Recognition of an acidic surface on a DUF1987 protein by an antibody Fv

The starting design is an antibody Fv whose heavy and light chains sit against an acidic helix and the neighbouring loops of a DUF1987 domain-containing protein from Marinoscillum sp. All structures and outcomes here come from computational prediction, and no binding has been measured. Residues are numbered sequentially along each chain, without an antibody numbering scheme.

Target sequence: MVDFQIEATLNSPLIRLESDAGRILIQGRSTPESSIGIYFPVIEKVKKLFANVPRIDVTISLLYFNTSSSKCLFDLFKELKRLERRGAELSVHWYYEHDDEDMLETGEDYADILDLPFHFHPLIQMDNDSTPIAC

Starting design: VH: DVQLQESGPSLVKPSQTLSLTCSVTGDSVTSGRWSWIRKFPGNRLEYMGYVNPYGITYYNPSLKSRISITRDTSKNQYYLDLNSVTTEDTATYYCANTRNGYWGQGTLVTVSA VL: DIVLTQSPATLSVTPGNSVSLSCRASQSVEFRLHWYQQKSHESPRLLIKFISKSESGIPSRFSGSGSGTDFTLSINSVETEDFGMYFCQQRQTRPSTFGGGTKLEIK

The predicted pose of the binder on its target:
Amino acid sequence: MVDFQIEATLNSPLIRLESDAGRILIQGRSTPESSIGIYFPVIEKVKKLFANVPRIDVTISLLYFNTSSSKCLFDLFKELKRLERRGAELSVHWYYEHDDEDMLETGEDYADILDLPFHFHPLIQMDNDSTPIAC
Amino acid sequence: DVQLQESGPSLVKPSQTLSLTCSVTGDSVTSGRWSWIRKFPGNRLEYMGYVNPYGITYYNPSLKSRISITRDTSKNQYYLDLNSVTTEDTATYYCANTRNGYWGQGTLVTVSA
Amino acid sequence: DIVLTQSPATLSVTPGNSVSLSCRASQSVEFRLHWYQQKSHESPRLLIKFISKSESGIPSRFSGSGSGTDFTLSINSVETEDFGMYFCQQRQTRPSTFGGGTKLEIK
């Protein structure tokens, strides 16, 4: 089921690719010293594993990411746009803490630049005492 | 210690282009949305538009093709051009990063013959 | 455009009394409703973000509440330095919009 996974660290996200389910998950924090070192292999795997996947659901749930990660995420979304143009049905689910305008604005900017179908989900976890922390 | 400072003419004639500069210190014009906002006589605030980290702009539809926002990353400045002004464009113009609460002190621009 | 209607337009108060300022949105702005203070000859000062989150350095007598379309800025025990204009802003839907303001003045 899981074709490719990078485990989360304090400075880098969990990344999971499930091509038979059409799912991509990026979750946690992204402040690595080498964003290219993490994201370039992911982008190459997406090109190969999702080439013929008819529906792709992408979940982005990042508490924080730095400028170099932002550039790498942009490259990932460019590849997803290429897959959409070839016929894939794409949905991007962008999670953000409800008071994190910087995170929300970044997702909106990606959606506008690339004309991608983003769905924005505020995280509101006050009812069960859980904190929306991704490691 | 982010500071924003508007500069430009205080008087512009009708039909001319209003051109303003915002100088930013303490942060980069590539690190967020940098906006122009104006306050009319009578205290009405209008959000004019922004430039984002990628250099892509958003403009209030009320201003349509009259507005242009640009930036110069080497000078850490961004600019407002408002074409074909009328007396209704008389306002105090602010550069701002409203998400972080950073505002310039504002510059009054009067459009008068 | 989302219209923000602030009421009252002018609020006269004796220092030491408490006041509430209303901001109503024409459609839901979820959590993205913010409050500013603007004194004469000054730029706007951000007081409250996201309905109720006070900015650093803002006196505790300022608080925000509400949800969806109905929002309130409360000032407990108004001080002479609090007189001026108060604006709400929404950032839920572009273009971002501001309310018409409430002038807080000495009674």
């Amino acid at each position: 089921m899981v074709d490719f996974q990078i485990e989360a660290t304090l400075n880098s996200p969990l990344i999971r690719l499930e091509s038979d389910a059409g799912r991509i998950l990026i979750q946690g924090r992204s402040t690595p010293e080498s964003s290219i070192g993490i994201y370039f292999p992911v982008i190459e795997k997406v090109k190969k594993l999702f080439a013929n996947v008819p529906r792709i659901d992408v979940t982005i749930s990042l508490l924080y990411f730095n400028t170099s990660s932002s550039k790498c995420l942009f490259d990932l979304f460019k590849e997803l746009k290429r897959l959409e143009r070839r016929g894939a049905e794409l949905s991007v689910h962008w999670y953000y803490e409800h008071d994190d305008e910087d995170m929300l604005e970044t997702g909106e900017d990606y959606a506008d630049i690339l004309d991608l179908p983003f769905h924005f989900h505020p995280l509101i976890q006050m009812d069960n005492d859980s904190t929306p922390i991704a490691c | 210690d982010v500071q924003l400072q508007e500069s430009g003419p205080s008087l512009v004639k009708p039909s001319q282009t209003l051109s303003l500069t915002c100088s930013v210190t303490g942060d980069s014009v590539t690190s967020g949305r940098w906006s122009w906002i104006r306050k009319f006589p009578g205290n009405r605030l209008e959000y004019m538009g922004y430039v984002n980290p990628y250099g892509i702009t958003y403009y209030n539809p009320s201003l349509k093709s009259r507005i242009s926002i640009t930036r110069d990353t080497s000078k850490n400045q961004y600019y407002l051009d408002l074409n074909s002004v009328t007396t209704e464009d008389t306002a105090t113009y602010y550069c701002a990063n409203t998400r972080n609460g950073y505002w310039g002190q504002g510059t009054l621009v009067t459009v008068s013959a | 455009d989302i219209v923000l209607t602030q009421s009252p337009a002018t609020l006269s108060v004796t220092p030491g009394n408490s006041v509430s300022l209303s901001c109503r949105a024409s459609q839901s702005v979820e959590f993205r409703l913010h409050w500013y203070q603007q004194k004469s000859h000054e730029s706007p000062r951000l007081l409250i973000k996201f309905i109720s989150k006070s900015e650093s350095g803002i006196p505790s007598r300022f608080s925000g509440s509400g949800s969806g379309t109905d929002f309130t800025l409360s000032i407990n025990s108004v001080e002479t330095e609090d007189f001026g204009m108060y604006f709400c802003q929404q950032r839920q839907t572009r273009p971002s919009t501001f309310g018409g303001g409430t002038k807080l003045e000495i009674k």

Heavy R33 forms salt bridges with target E105, E108 and D109, while heavy R99 pairs with target D102 and E105. Heavy N52 hydrogen-bonds to target D109, and heavy Y54 and I56 rest on target I113. Light K53, R91 and R94 pair with target D99, E101 and D112, respectively. Light F31 lies against target H98 and I124, light F50 covers target D99 and E101, and light R32 hydrogen-bonds to target Y96. This design is the first baseline, meaning the best design so far, from which each mutant is made and against which it is judged.

The mutant with heavy R33K and light R91Y is predicted to underperform the baseline. It has no reliable pose, so its contacts are unknown. Lysine offers fewer hydrogen-bond donors than the arginine spanning target E105, E108 and D109, and tyrosine cannot form a salt bridge with target E101. Either could be responsible, and neither is kept.

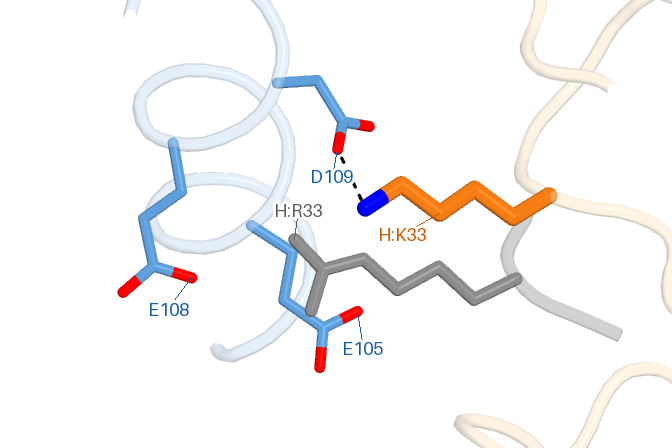
Heavy R33K is shown near target E105, E108 and D109, with the old side chain gray, the new one orange and target residues blue. Throughout, dashed lines are the polar contacts of just the one model drawn; some don't hold up in repeat predictions, and the text doesn't count them.

Heavy Y50L with light F50M is computed to be strongly affinity-reducing. Again the model cannot place the binder with confidence. Heavy Y50 only grazes target D109, whereas light F50 lies against target D99 and E101, so the loss of that flat ring is a plausible cause.

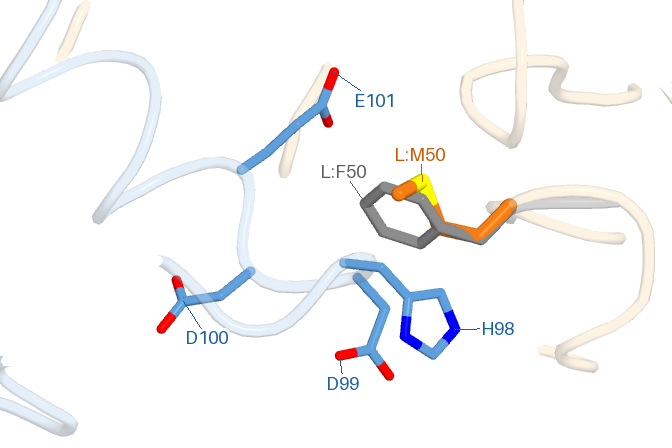
Light F50M is overlaid on the baseline pose near target H98, D99, D100 and E101.

Taken as a pair, heavy R99K and light R32F appear roughly binding-neutral in the prediction. The lysine preserves the salt bridges to target D102 and E105. The phenylalanine trades a hydrogen bond to target Y96 for wider packing from Y96 to L104, while light Q92 takes up a hydrogen bond to Y96. Gains and losses seem to balance, and the baseline stands.

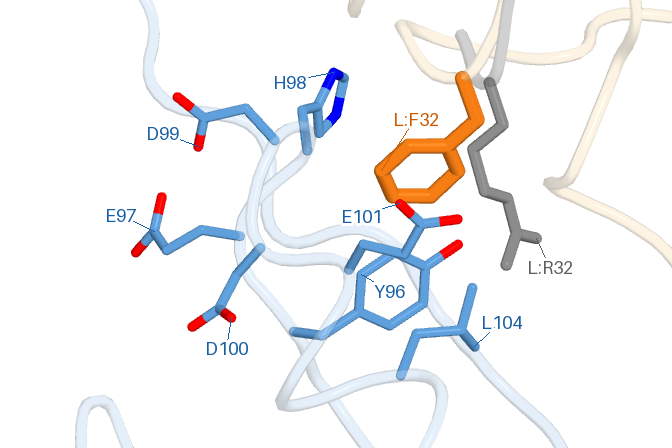
Light R32F is shown beside target Y96, H98, D99, E101 and L104.

According to the prediction, light F50K and light R91H make the binder worse at holding the target. The lysine still lies against target D99 and E101 and adds a hydrogen bond to the D99 backbone. However, the histidine, shorter and mostly uncharged, gives up the salt bridge to target E101, and light R32 loses its bond to target Y96. The new hydrogen bond apparently does not make up for these losses.

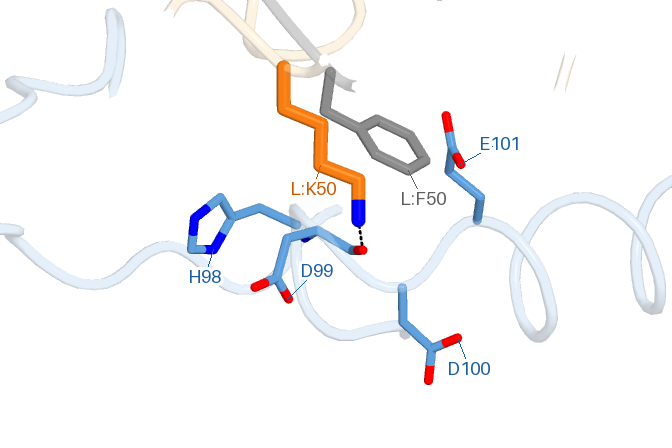
Light F50K is shown beside target H98, D99, D100 and E101.

Light F31T with light S96L can be called about neutral for predicted binding. Threonine only brushes target H98, where phenylalanine covered both H98 and I124, and neither residue at light 96 makes steady contact. The ring at light 31 may therefore be dispensable, but the pair is not adopted.

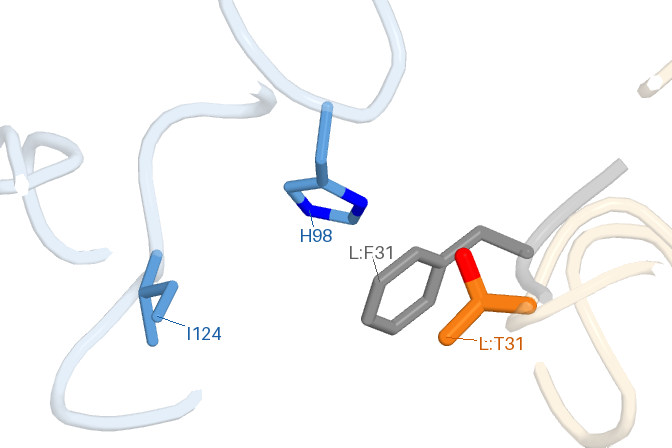
Light F31T is shown near target H98 and I124.

If light R32Q and light S96P are introduced, the target is expected to find the binder a far tighter partner. Glutamine leaves target Y96 and L104 and hydrogen-bonds to the backbone of target H98. Light R91 switches its salt bridge from target E101 to E108 and settles against L104, while light R94 packs against E108. The smaller, neutral glutamine may give R91 room, and proline, which makes no steady contact, may stiffen the light CDR3 loop. Their contributions cannot be separated, and both enter the new baseline.

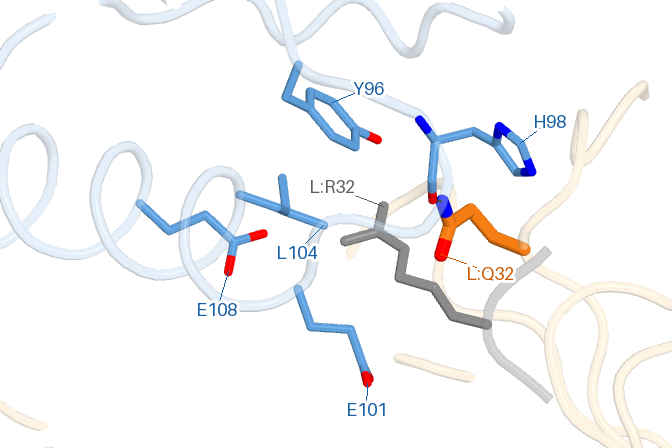
Light R32Q is shown with target Y96, H98, E101, L104 and E108.

The mutant with light R91K and light R94Y is predicted to fall far short of this baseline. The lysine pairs with target E101 instead of E108, and the tyrosine makes no steady contact where arginine bridged E108 and D112. The pose shifts, and heavy R33 and light Q32 lose their hydrogen bonds to the target backbone. This suggests that the light-chain arginines help hold the whole Fv in register.

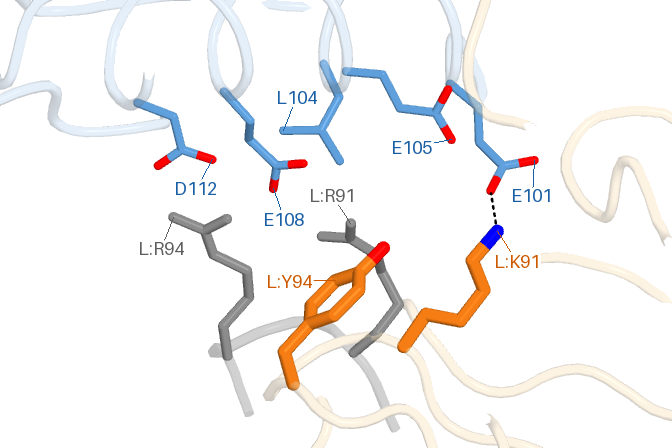
Light R91K and R94Y are shown with target E101, L104, E105, E108 and D112.

Heavy N52V with light F31L is modelled as sharply affinity-reducing. No dependable pose emerges. Valine cannot replace the hydrogen bond from asparagine to target D109, and leucine removes the ring against target H98 and I124. Given the earlier tolerance of threonine at light 31, suspicion falls more on the valine.

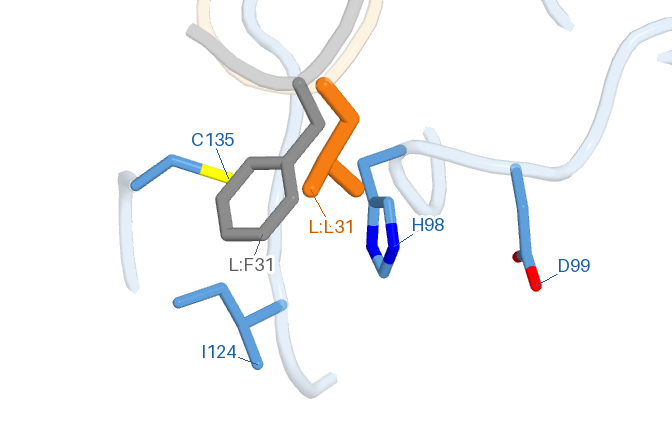
Light F31L is overlaid on the baseline pose near target H98, D99, I124 and C135.

Together, heavy R99D and light R91W appear in the model to disfavor binding greatly. The binder's position is left uncertain. Aspartate puts a negative charge where arginine paired with target D102 and E105, and tryptophan removes the charge facing target E108. Repulsion and lost salt bridges are the likely explanation.

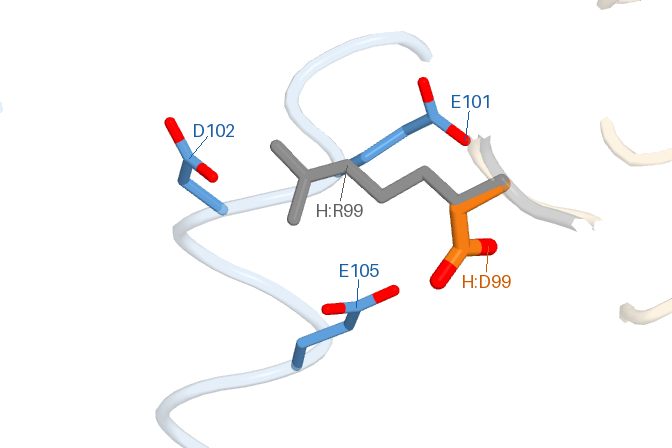
Heavy R99D is overlaid on the baseline pose near target E101, D102 and E105.

By prediction, light F50Y and light R94Y leave the binder much less able to hold the target. This mutant also lacks a trustworthy pose. The first mutation adds only a hydroxyl to the ring against target H98, D99 and E101, while the second again removes the charge serving E108 and D112. R94Y alone might explain the result, so the hydroxyl's effect remains open.

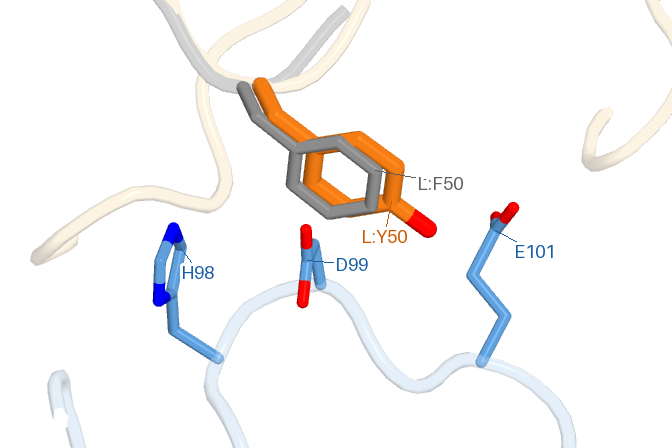
Light F50Y is overlaid on the baseline pose near target H98, D99 and E101.

Heavy N52M with heavy Y54W counts as a major loss for predicted binding. Methionine touches target D109 and I113 but loses the hydrogen bond to D109, while tryptophan reaches target F74, Y110 and I113. Light Q32 also loses its bond to the target H98 backbone. Added hydrophobic contact seems a poor exchange for these polar interactions.

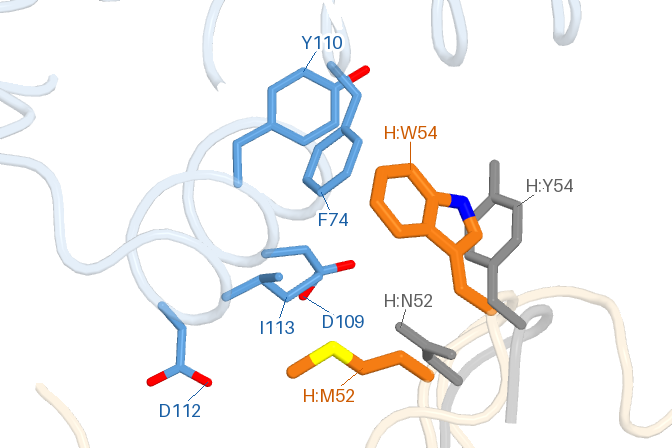
Heavy Y54W and N52M are shown with target F74, D109, Y110, D112 and I113, with the baseline binder overlaid on the mutant's pose.

With heavy Y54H and heavy R99M, the binder is expected to be a far looser partner. Histidine contacts target T67 in place of D109 and I113. Methionine still lies against target E101 and D102 but cannot form the salt bridges to D102 and E105. Since lysine was tolerated at heavy 99, charge probably matters more there than shape.

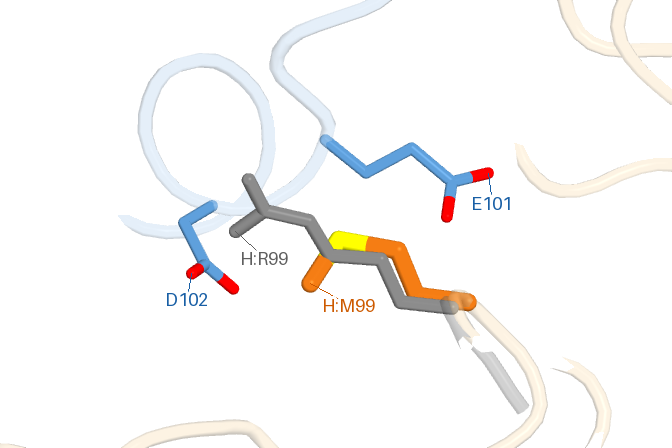
Heavy R99M is shown near target E101 and D102, with the baseline binder overlaid on the mutant's pose.

The mutant with heavy R33K and heavy N100G is predicted to bind less well than the baseline. Lysine keeps the salt bridges to target E108 and D109 but loses arginine's packing and its hydrogen bond to the E105 backbone. Heavy N52 also releases target D109. Charge alone seems insufficient at heavy 33, although the glycine, which makes no steady contact, could contribute by loosening its loop.

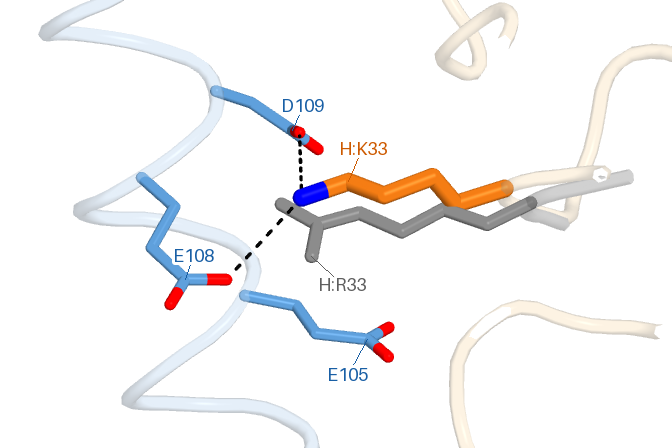
Heavy R33K is shown with target E105, E108 and D109.

Light F31L with light E55L is computed to be affinity-enhancing. Leucine at light 31 stays against target H98 and touches C135 instead of I124. Heavy R99 gains a salt bridge to target E101, and light Q92 meets target P122, while heavy Y54 leaves target I113. Light 55 makes no steady contact, but removing its negative charge may suit so acidic a partner. Both mutations join the baseline, and the result further implicates heavy N52V in the earlier loss involving F31L.

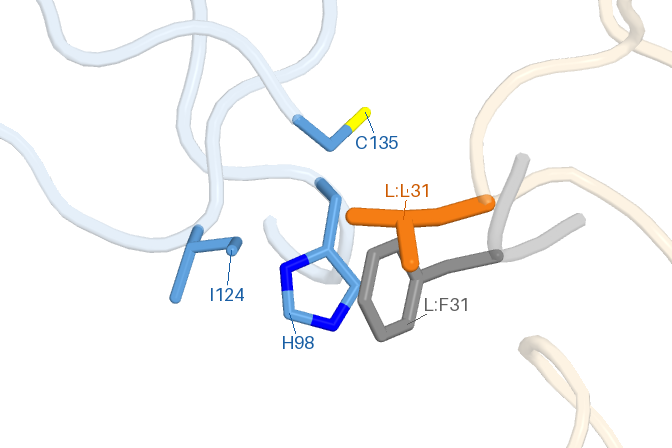
Light F31L is shown with target H98, I124 and C135.

In combination, heavy Y54L and light I51V appear to favor binding in the prediction. The tyrosine by now only skims target D109, and neither new side chain touches the target steadily. Light K53 gains a salt bridge to target D99, while light R91 loses its packing on target L104. These contacts do not clearly explain the gain. Both mutations are kept.

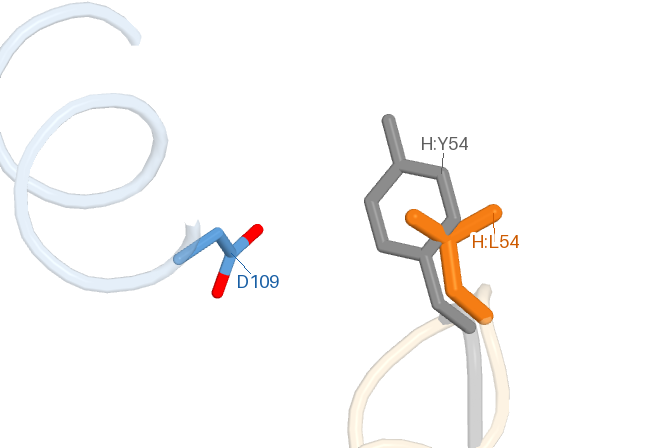
Heavy Y54L is shown near target D109.

This last mutant is the best overall, with a confidently modelled interface and far better predicted binding than the start. It carries heavy Y54L and light F31L, R32Q, I51V, E55L and S96P.

Final design: VH: DVQLQESGPSLVKPSQTLSLTCSVTGDSVTSGRWSWIRKFPGNRLEYMGYVNPLGITYYNPSLKSRISITRDTSKNQYYLDLNSVTTEDTATYYCANTRNGYWGQGTLVTVSA VL: DIVLTQSPATLSVTPGNSVSLSCRASQSVELQLHWYQQKSHESPRLLIKFVSKSLSGIPSRFSGSGSGTDFTLSINSVETEDFGMYFCQQRQTRPPTFGGGTKLEIK

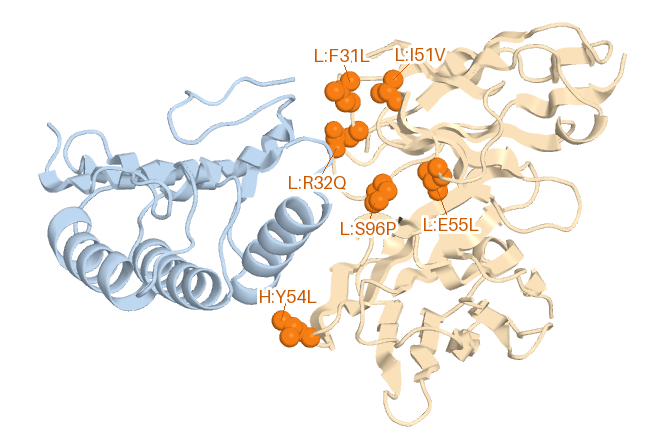
The final complex is shown with the target pale blue, the binder pale orange and the side chains that differ from the start as orange spheres.

The predictions favor positive charge spread along the target's acidic helix: arginine at heavy 33 for target E105, E108 and D109, arginine or perhaps lysine at heavy 99 for E101, D102 and E105, and arginines at light 91 and 94 for E108 and D112. Light K49 and K53 extend this pattern to target E101 and D99. They also favor neutral amides, with heavy N52 bonding to target D109 and light Q32 and Q92 to the backbone of target H98 and F120. Nonpolar contact comes from light F50 against target H98 to E101, light L31 against H98 and heavy I56 against I113.

The changes to avoid, on these predictions, are uncharged or acidic replacements for the arginines at heavy 99 and light 91 and 94, lysine at heavy 33 or light 91, hydrophobic residues at heavy 52, and loss of the phenylalanine at light 50. Aromatic rings appear unnecessary at light 31 and heavy 54. Because every mutant carries paired mutations, each of these preferences remains an inference.